# Editing a minibinder against a bacterial glycerol-3-phosphate acyltransferase

The binder covered a largely helical surface of glycerol-3-phosphate acyltransferase, where aromatic and aliphatic side chains lay among polar and charged ones. All structures and binding changes described here came from computation, not experiment.

Target sequence: MRETLQRYAITFSILSAKPTINRGTLEKESRTLAQRLSVLHGINAPEFFDKAVFTSLVLTLRDEGYISDSGDADVAQTLATWHMLADLVTSDVRMTIETAVAHD

Starting binder, 63 residues: SAEERIERARGIFLRSYRDFSAEIGRAAERGSPEERRRLARLLAFVARHLIRQFEDVVREALS

The two are predicted to dock like this:
Amino acid sequence: MRETLQRYAITFSILSAKPTINRGTLEKESRTLAQRLSVLHGINAPEFFDKAVFTSLVLTLRDEGYISDSGDADVAQTLATWHMLADLVTSDVRMTIETAVAHD
Amino acid sequence: SAEERIERARGIFLRSYRDFSAEIGRAAERGSPEERRRLARLLAFVARHLIRQFEDVVREALS
């Protein structure tokens, strides 16, 4: 499902641009961008920007070593993952994400 | 109901994993060995997230 892929692309793009972002802010910014994406691209899945989904995603980032115990991202691993996800999403979704992250 | 919430969550988990693993498989067919290793790590990450998501819903529905 493209929606799941887009959610990961959103979170990894923010984390790669802001490797010292705290987890609460990462959740909030990820949800905000997900809400914007759903409006712009007609995603009719309310769970796409559900708070609980992003909370569990941020916890998984920590558990899998993308975020250290100190809270800082592993820059190289995060960037490589973002590039992979950017290649998997459609070009219009990628551009929307990149534009939103750049204007932050 | 709890049953309905769990059933919905199970459907989302199964569909999300199936669709994501299919996307990874297609990308891996055209990938270098290094790209395939990175795609495998990404799939493992996604699997862990989807399981956590499902477990959280079950826990909440049964609480």

The binder's second helix made most of the contacts. Its Phe45 nestled among the target's Tyr8, Phe12, Leu57, Thr60, Leu61, Glu64 and Tyr66, and its His49 hydrogen-bonded to the target's Tyr8 and Ser56. The first helix met the target's N-terminal end.

Every edit below was made in the binder. Each mutant was built from, and compared with, the best sequence up to that point, called the working design.

## Asp19Glu and Arg48Tyr

The Asp19Glu and Arg48Tyr mutant was expected to bind more weakly than the working design. Tyr48 still lay against the target's Glu64 but lacked the charge to keep arginine's salt bridge, a plausible cost. Residue 19 also shifted from the target's Met1 to Arg2, so either edit could have been responsible.

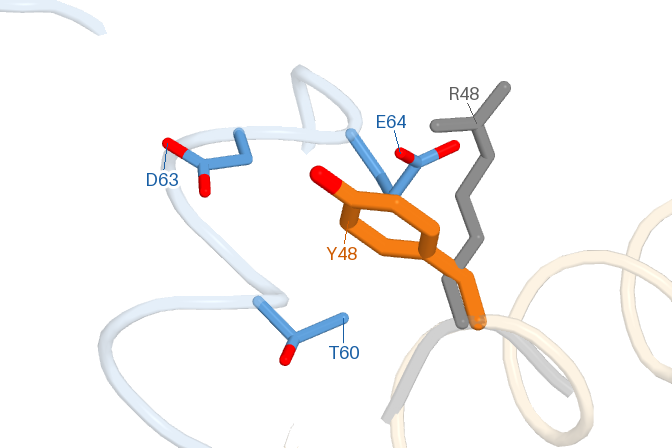
Arg48Tyr near the target's Thr60, Asp63 and Glu64, with the old side chain gray, the new one orange and target residues blue. Here and below, any dashes link polar atoms that lie close in one sampled model; a bond that most other predictions lack is treated as absent in the text.

## Phe45Tyr and Arg52Lys

Phe45Tyr with Arg52Lys greatly weakened the predicted association. The complex could not be modelled reliably, leaving the new contacts unknown. Tyrosine added a hydroxyl to a closely surrounded ring, while lysine replaced an arginine that had hydrogen-bonded to the target's Thr60 and paired with Asp63.

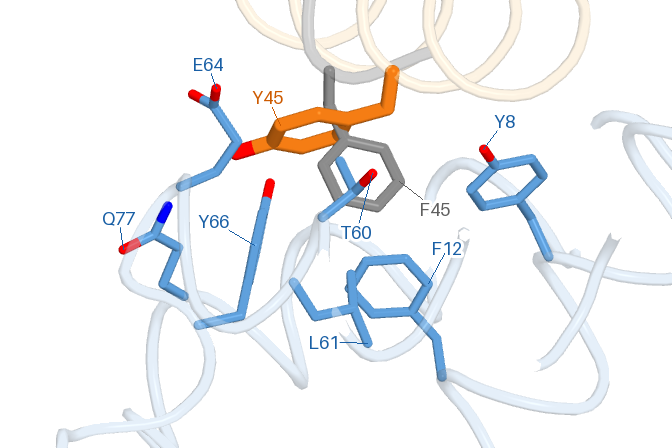
Phe45Tyr with the target's Tyr8, Phe12, Thr60, Leu61, Glu64, Tyr66 and Gln77.

## Arg15Gly and Phe45Tyr

All told, the Arg15Gly and Phe45Tyr mutant was predicted to bind far more weakly, again without a dependable placement. Arg15 had only grazed the target's Met1, although glycine can destabilize a helix. Two large losses sharing Phe45Tyr suggested that its pocket accommodated a hydroxyl poorly.

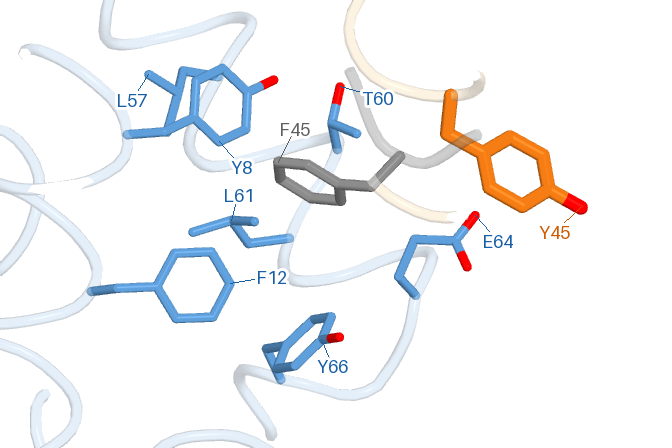
Phe45Tyr among the target's Tyr8, Phe12, Leu57, Thr60, Leu61, Glu64 and Tyr66.

## Phe20Val and Arg38Phe

Computed binding after Phe20Val and Arg38Phe was on par with the working design. Val20 kept contact with the target's Leu5 and added Thr4. Phe38 left the target's Met84 for Gln77 and Ala80, while the binder's Glu35 settled against Met84, apparently an even exchange.

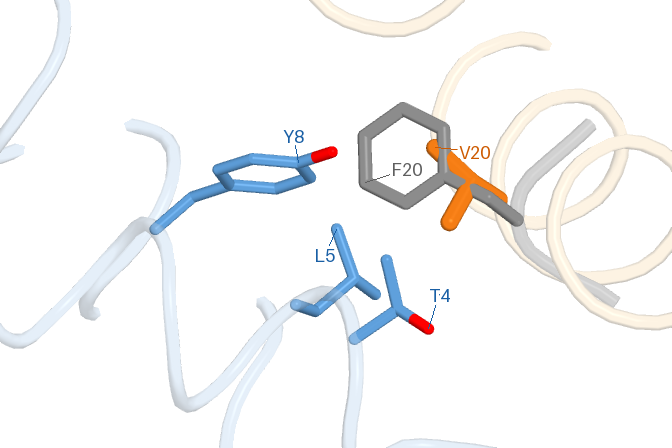
Phe20Val beside the target's Thr4, Leu5 and Tyr8.

## Glu23Ile and Glu35Arg

Glu23Ile with Glu35Arg was a predicted gain for binding. Neither glutamate had made a lasting contact. Arg35 now lay along the target's Met84 and formed a salt bridge with Asp87, Ile23 brushed Leu88, and the binder's Arg38 reached Ala80. Replacing a negative charge with a positive one near an aspartate probably helped, though neither edit was tested alone. Both entered the working design.

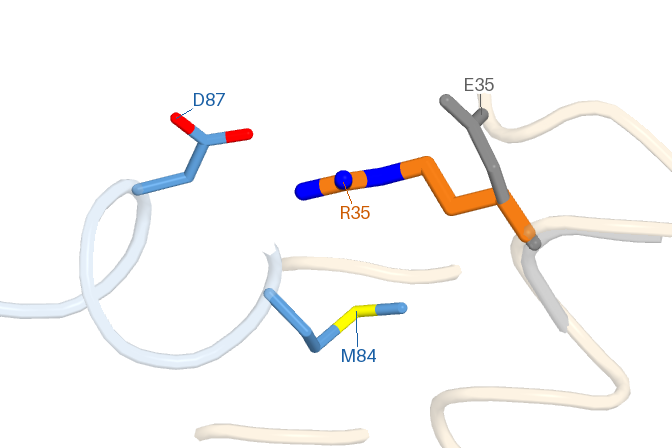
Glu35Arg beside the target's Met84 and Asp87.

## Ser16Arg and Ala47Gly

The Ser16Arg and Ala47Gly mutant was expected to match the working design in binding. Residue 16 traded a faint contact with the target's Met1 for an equally faint one with Glu47. The binder's residue 47 engaged the target in neither form.

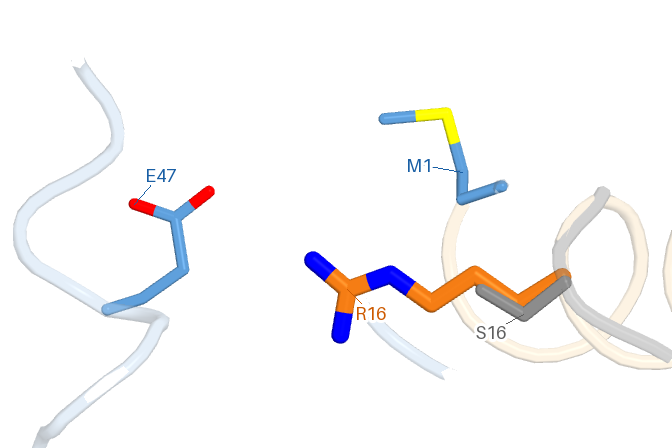
Ser16Arg near the target's Met1 and Glu47.

## Arg15Glu and Asp56Glu

Arg15Glu with Asp56Glu left the modelled association essentially unchanged. Residue 15 had no persistent partner with either charge, and Glu56 gave up only a marginal contact with the target's Ser56. Both positions seemed peripheral.

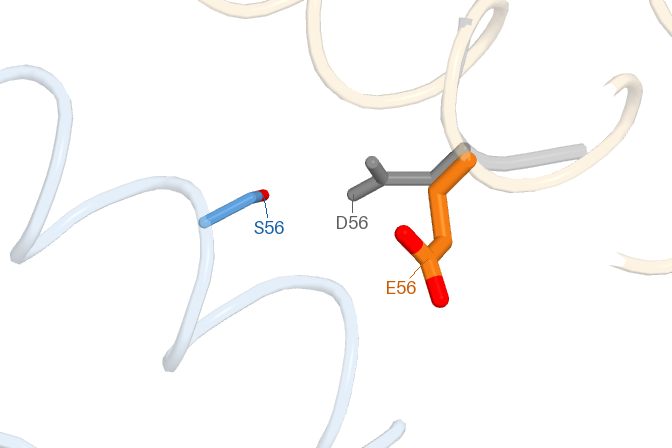
The binder's Asp56Glu near the target's Ser56.

## Asp19Glu and Arg35Glu

Overall, the Asp19Glu and Arg35Glu mutant was predicted to bind more weakly. Restoring glutamate at 35 broke the salt bridge with the target's Asp87 and loosened the contact with Met84. Glu19 also drew away from the target's Met1, so the charge reversal may not have acted alone.

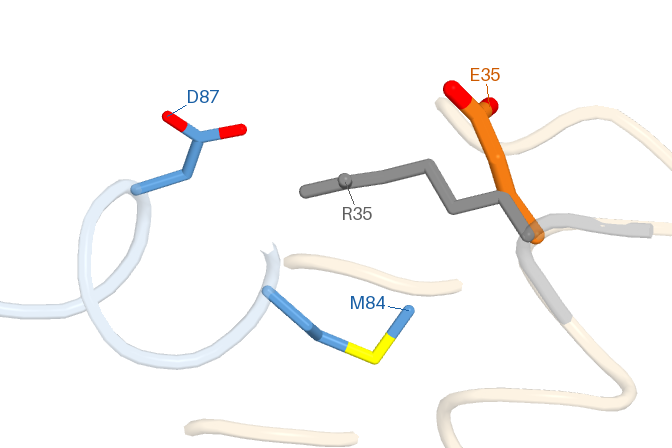
Arg35Glu beside the target's Met84 and Asp87.

## Ser16Arg and Arg41Glu

Predicted binding after Ser16Arg and Arg41Glu was level with the working design. Arg16 approached the target's Arg7, a like charge. Glu41 lost arginine's contact with the target's Tyr66 and its hydrogen bonds to Gln77 and the Glu64 backbone. The contacts did not explain why this cost so little.

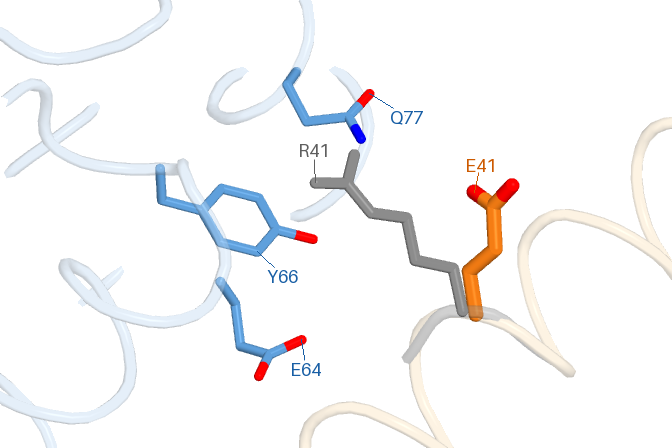
Arg41Glu with the target's Glu64, Tyr66 and Gln77.

## Leu39Gln and Val46Phe

Leu39Gln with Val46Phe was a computed loss for binding. Gln39 still met the target's Met84, though with a more polar side chain. Phe46 reached the target's Thr4 as well as Tyr8, but the binder's Arg52 lost its hold on Ser56 and Thr60. The larger ring may have disturbed how the helix sat.

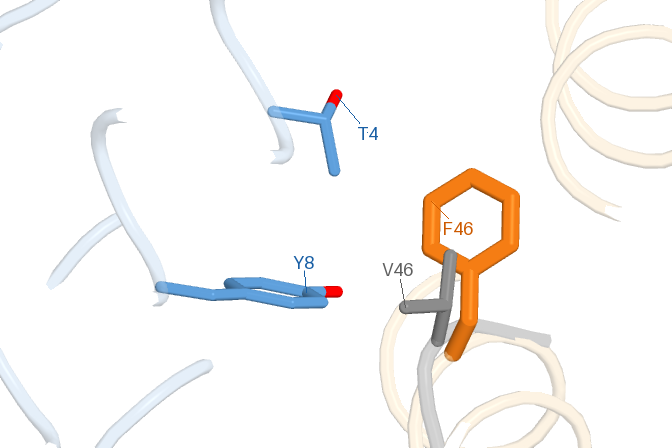
Val46Phe beside the target's Thr4 and Tyr8.

## Arg38His and Leu50Gln

The Arg38His and Leu50Gln mutant was expected to bind about as well as the working design. His38 preserved both of arginine's contacts, with the target's Ala80 and Met84. Gln50 turned a glancing contact with the target's Tyr8 into a hydrogen bond, perhaps only repaying the cost of shedding water from an amide.

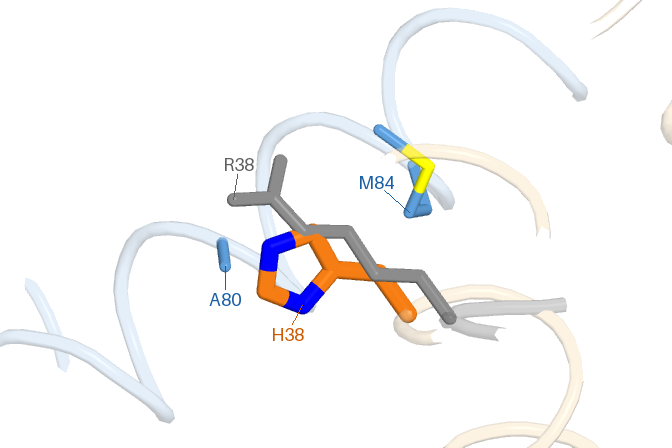
Arg38His against the target's Ala80 and Met84.

## Phe20Ile and Arg41Glu

Phe20Ile with Arg41Glu did not appreciably alter the predicted association. Ile20 retained the target's Leu5 and exchanged Tyr8 for Thr4, suggesting that a branched hydrophobe could stand in for the ring. Glu41 again forfeited arginine's hydrogen bonds, and the binder's His49 lost one to the backbone of the target's Val53.

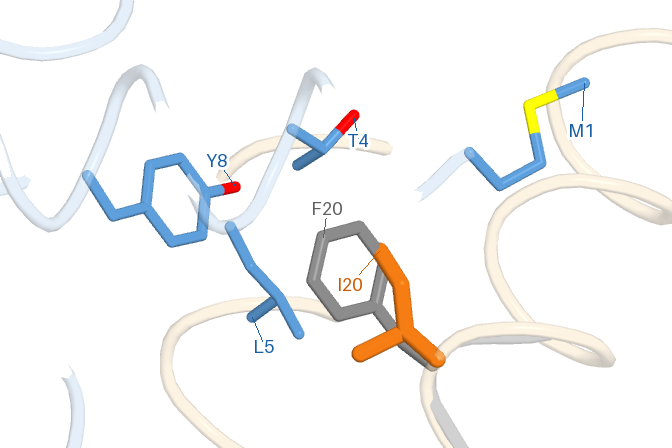
Phe20Ile with the target's Met1, Thr4, Leu5 and Tyr8.

## Arg35Glu and Arg38Asn

On balance, the Arg35Glu and Arg38Asn mutant was modelled as binding more weakly. Both residues still touched the target's Met84, but the Asp87 salt bridge and the Ala80 contact were gone. Since position 38 had tolerated other replacements, the acid at 35 was the likelier cause.

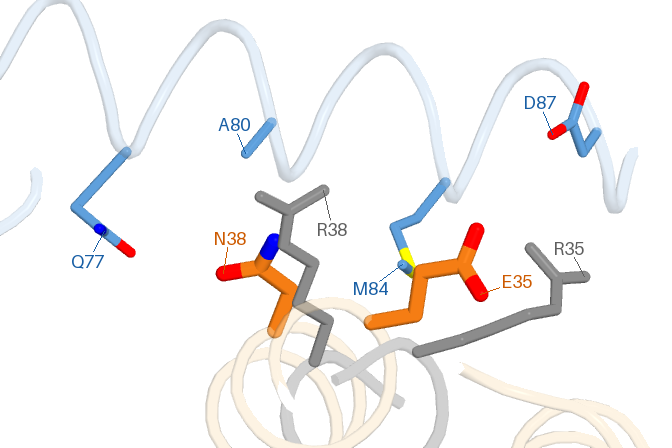
Arg38Asn and Arg35Glu with the target's Gln77, Ala80, Met84 and Asp87.

## Arg41Glu and Asp56Asn

Computed binding after Arg41Glu and Asp56Asn stayed near that of the working design. Asn56 skimmed the target's Ser56 as aspartate had, and Glu41 once more let go of Glu64, Tyr66 and Gln77. Those exchanges suggested that the hydrogen bonds of Arg41 contributed little net energy.

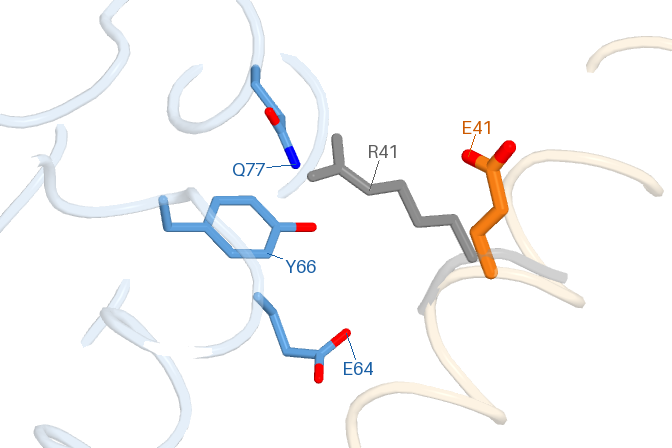
Arg41Glu near the target's Glu64, Tyr66 and Gln77.

## Arg35Tyr and Val46Ile

Arg35Tyr with Val46Ile was predicted to be binding-neutral. Tyr35 lost the salt bridge with the target's Asp87 but kept Met84, which the binder's Leu42 now also contacted. Ile46 stayed against the target's Tyr8. Avoiding an acid at 35 may therefore have mattered more than the bridge itself.

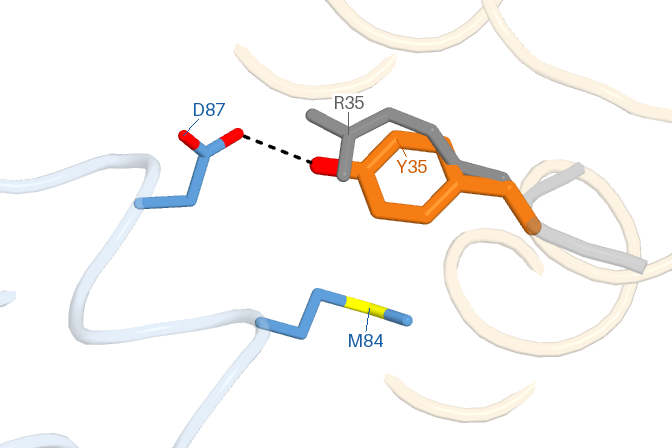
Arg35Tyr beside the target's Met84 and Asp87.

## Ser16Arg and Val46Ala

The Ser16Arg and Val46Ala mutant was expected to bind far more strongly than the working design. Arg16, previously a serine just within reach of the target's Met1, formed a salt bridge with Glu47 despite lying near Arg7. Ala46 kept the contact with the target's Tyr8. The binder's Ile23 gained the target's Arg2, while Arg52 lost its hydrogen bond to Thr60.

Ser16Arg had brought no gain in its earlier pairings, so the smaller residue at 46 may have let the helices settle where the bridge could form. Val46Ala was never tested alone, leaving the credit unresolved. Both edits were carried forward.

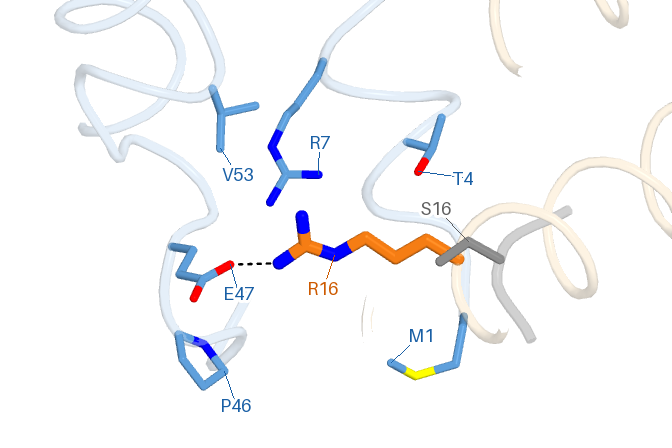
Ser16Arg with the target's Met1, Thr4, Arg7, Pro46, Glu47 and Val53.

## Arg18Asp and Arg38Glu

Arg18Asp with Arg38Glu made little difference to the modelled association. Residue 18 stayed clear of the target, while Glu38 kept the target's Met84 and lost Ala80. Position 38 thus appeared not to need a positive charge.

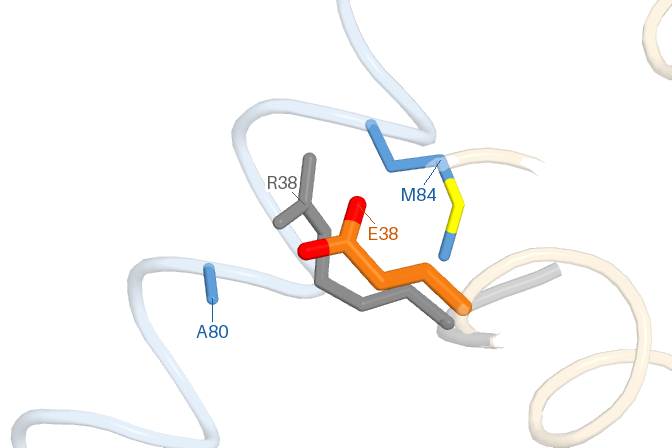
Arg38Glu near the target's Ala80 and Met84.

## Phe20Tyr and Leu39Phe

Taken together, Phe20Tyr and Leu39Phe gave much weaker predicted binding. Tyr20 kept the target's Thr4 but lost Leu5 and Tyr8, and the binder's Ile23 left Arg2. Phe39 added the target's Leu88 to its Met84 contact. A hydroxyl on a hydrophobic patch, extra bulk at 39, or both may have displaced the first helix.

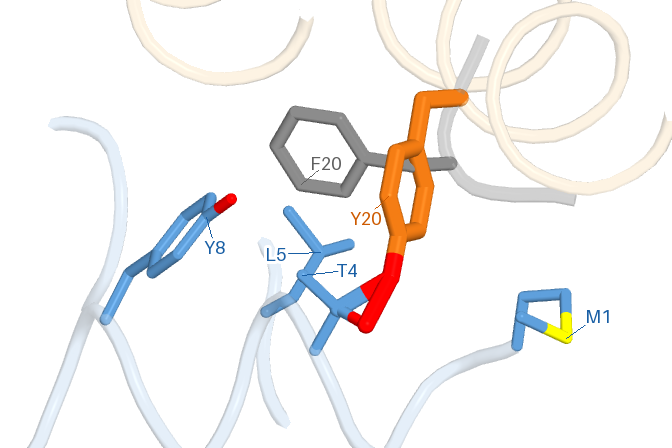
Phe20Tyr with the target's Met1, Thr4, Leu5 and Tyr8.

## Arg35Glu and Gln53Glu

Computed binding after Arg35Glu and Gln53Glu was far worse than that of the working design. Glu35 lost the bridge to the target's Asp87, while Glu53 remained at the fringe of Val53 and Ser56. The first helix seemed to shift: the binder's Phe20 lost the target's Thr4, Leu5 and Tyr8, and its Asp19 neared the like-charged Glu3. New salt bridges from binder Arg8 and Arg15 to the target's Asp50 and Glu47 evidently did not compensate.

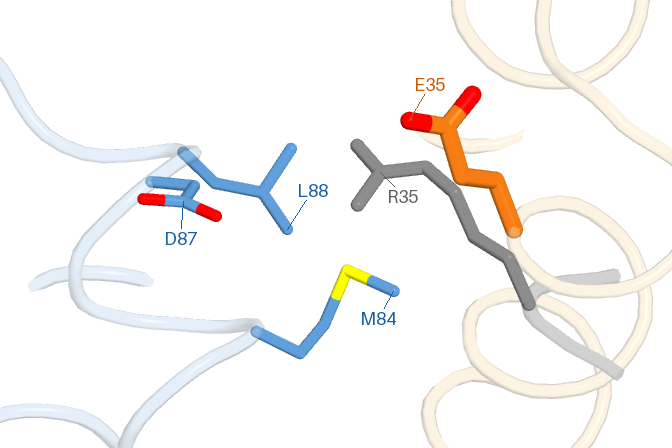
Arg35Glu with the target's Met84, Asp87 and Leu88.

## The final design

The best design carried Ser16Arg, Glu23Ile, Glu35Arg and Val46Ala. It was predicted to bind far better than the starting binder, with a confidently modelled interface.

Final sequence: SAEERIERARGIFLRRYRDFSAIIGRAAERGSPERRRRLARLLAFAARHLIRQFEDVVREALS

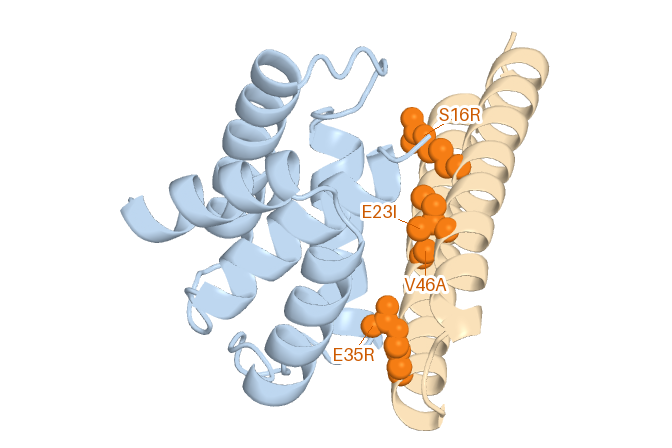
The final complex, with the target pale blue, the binder pale orange and side chains that differ from the start as orange spheres.

## What this target wants from a binder

The predictions favored a hydrophobic center, with binder Phe45 in the pocket around the target's Tyr8 and Phe12, and a small alanine at 46, paired with Arg16. Binder position 20 suited a nonpolar side chain against the target's Leu5, and Ile23 rested nearby on Arg2. Binder Leu39 and Leu42 covered the target's Met84 and Leu85, while His49 supplied hydrogen bonds, although neither Leu42 nor His49 was varied.

Around that center, the favored design set arginines against target acids: Arg16 with Glu47, Arg35 with Asp87, Arg48 with Glu64 and Arg52 with Asp63. Binder positions 18, 38, 41 and 56 appeared permissive.

The predictions argued most consistently against tyrosine at binder position 45 and glutamate at 35. Glutamate at 19 or 53, tyrosine at 20, phenylalanine at 46 and replacements of Leu39 also warranted caution, though each came with a second edit that could have shared the blame.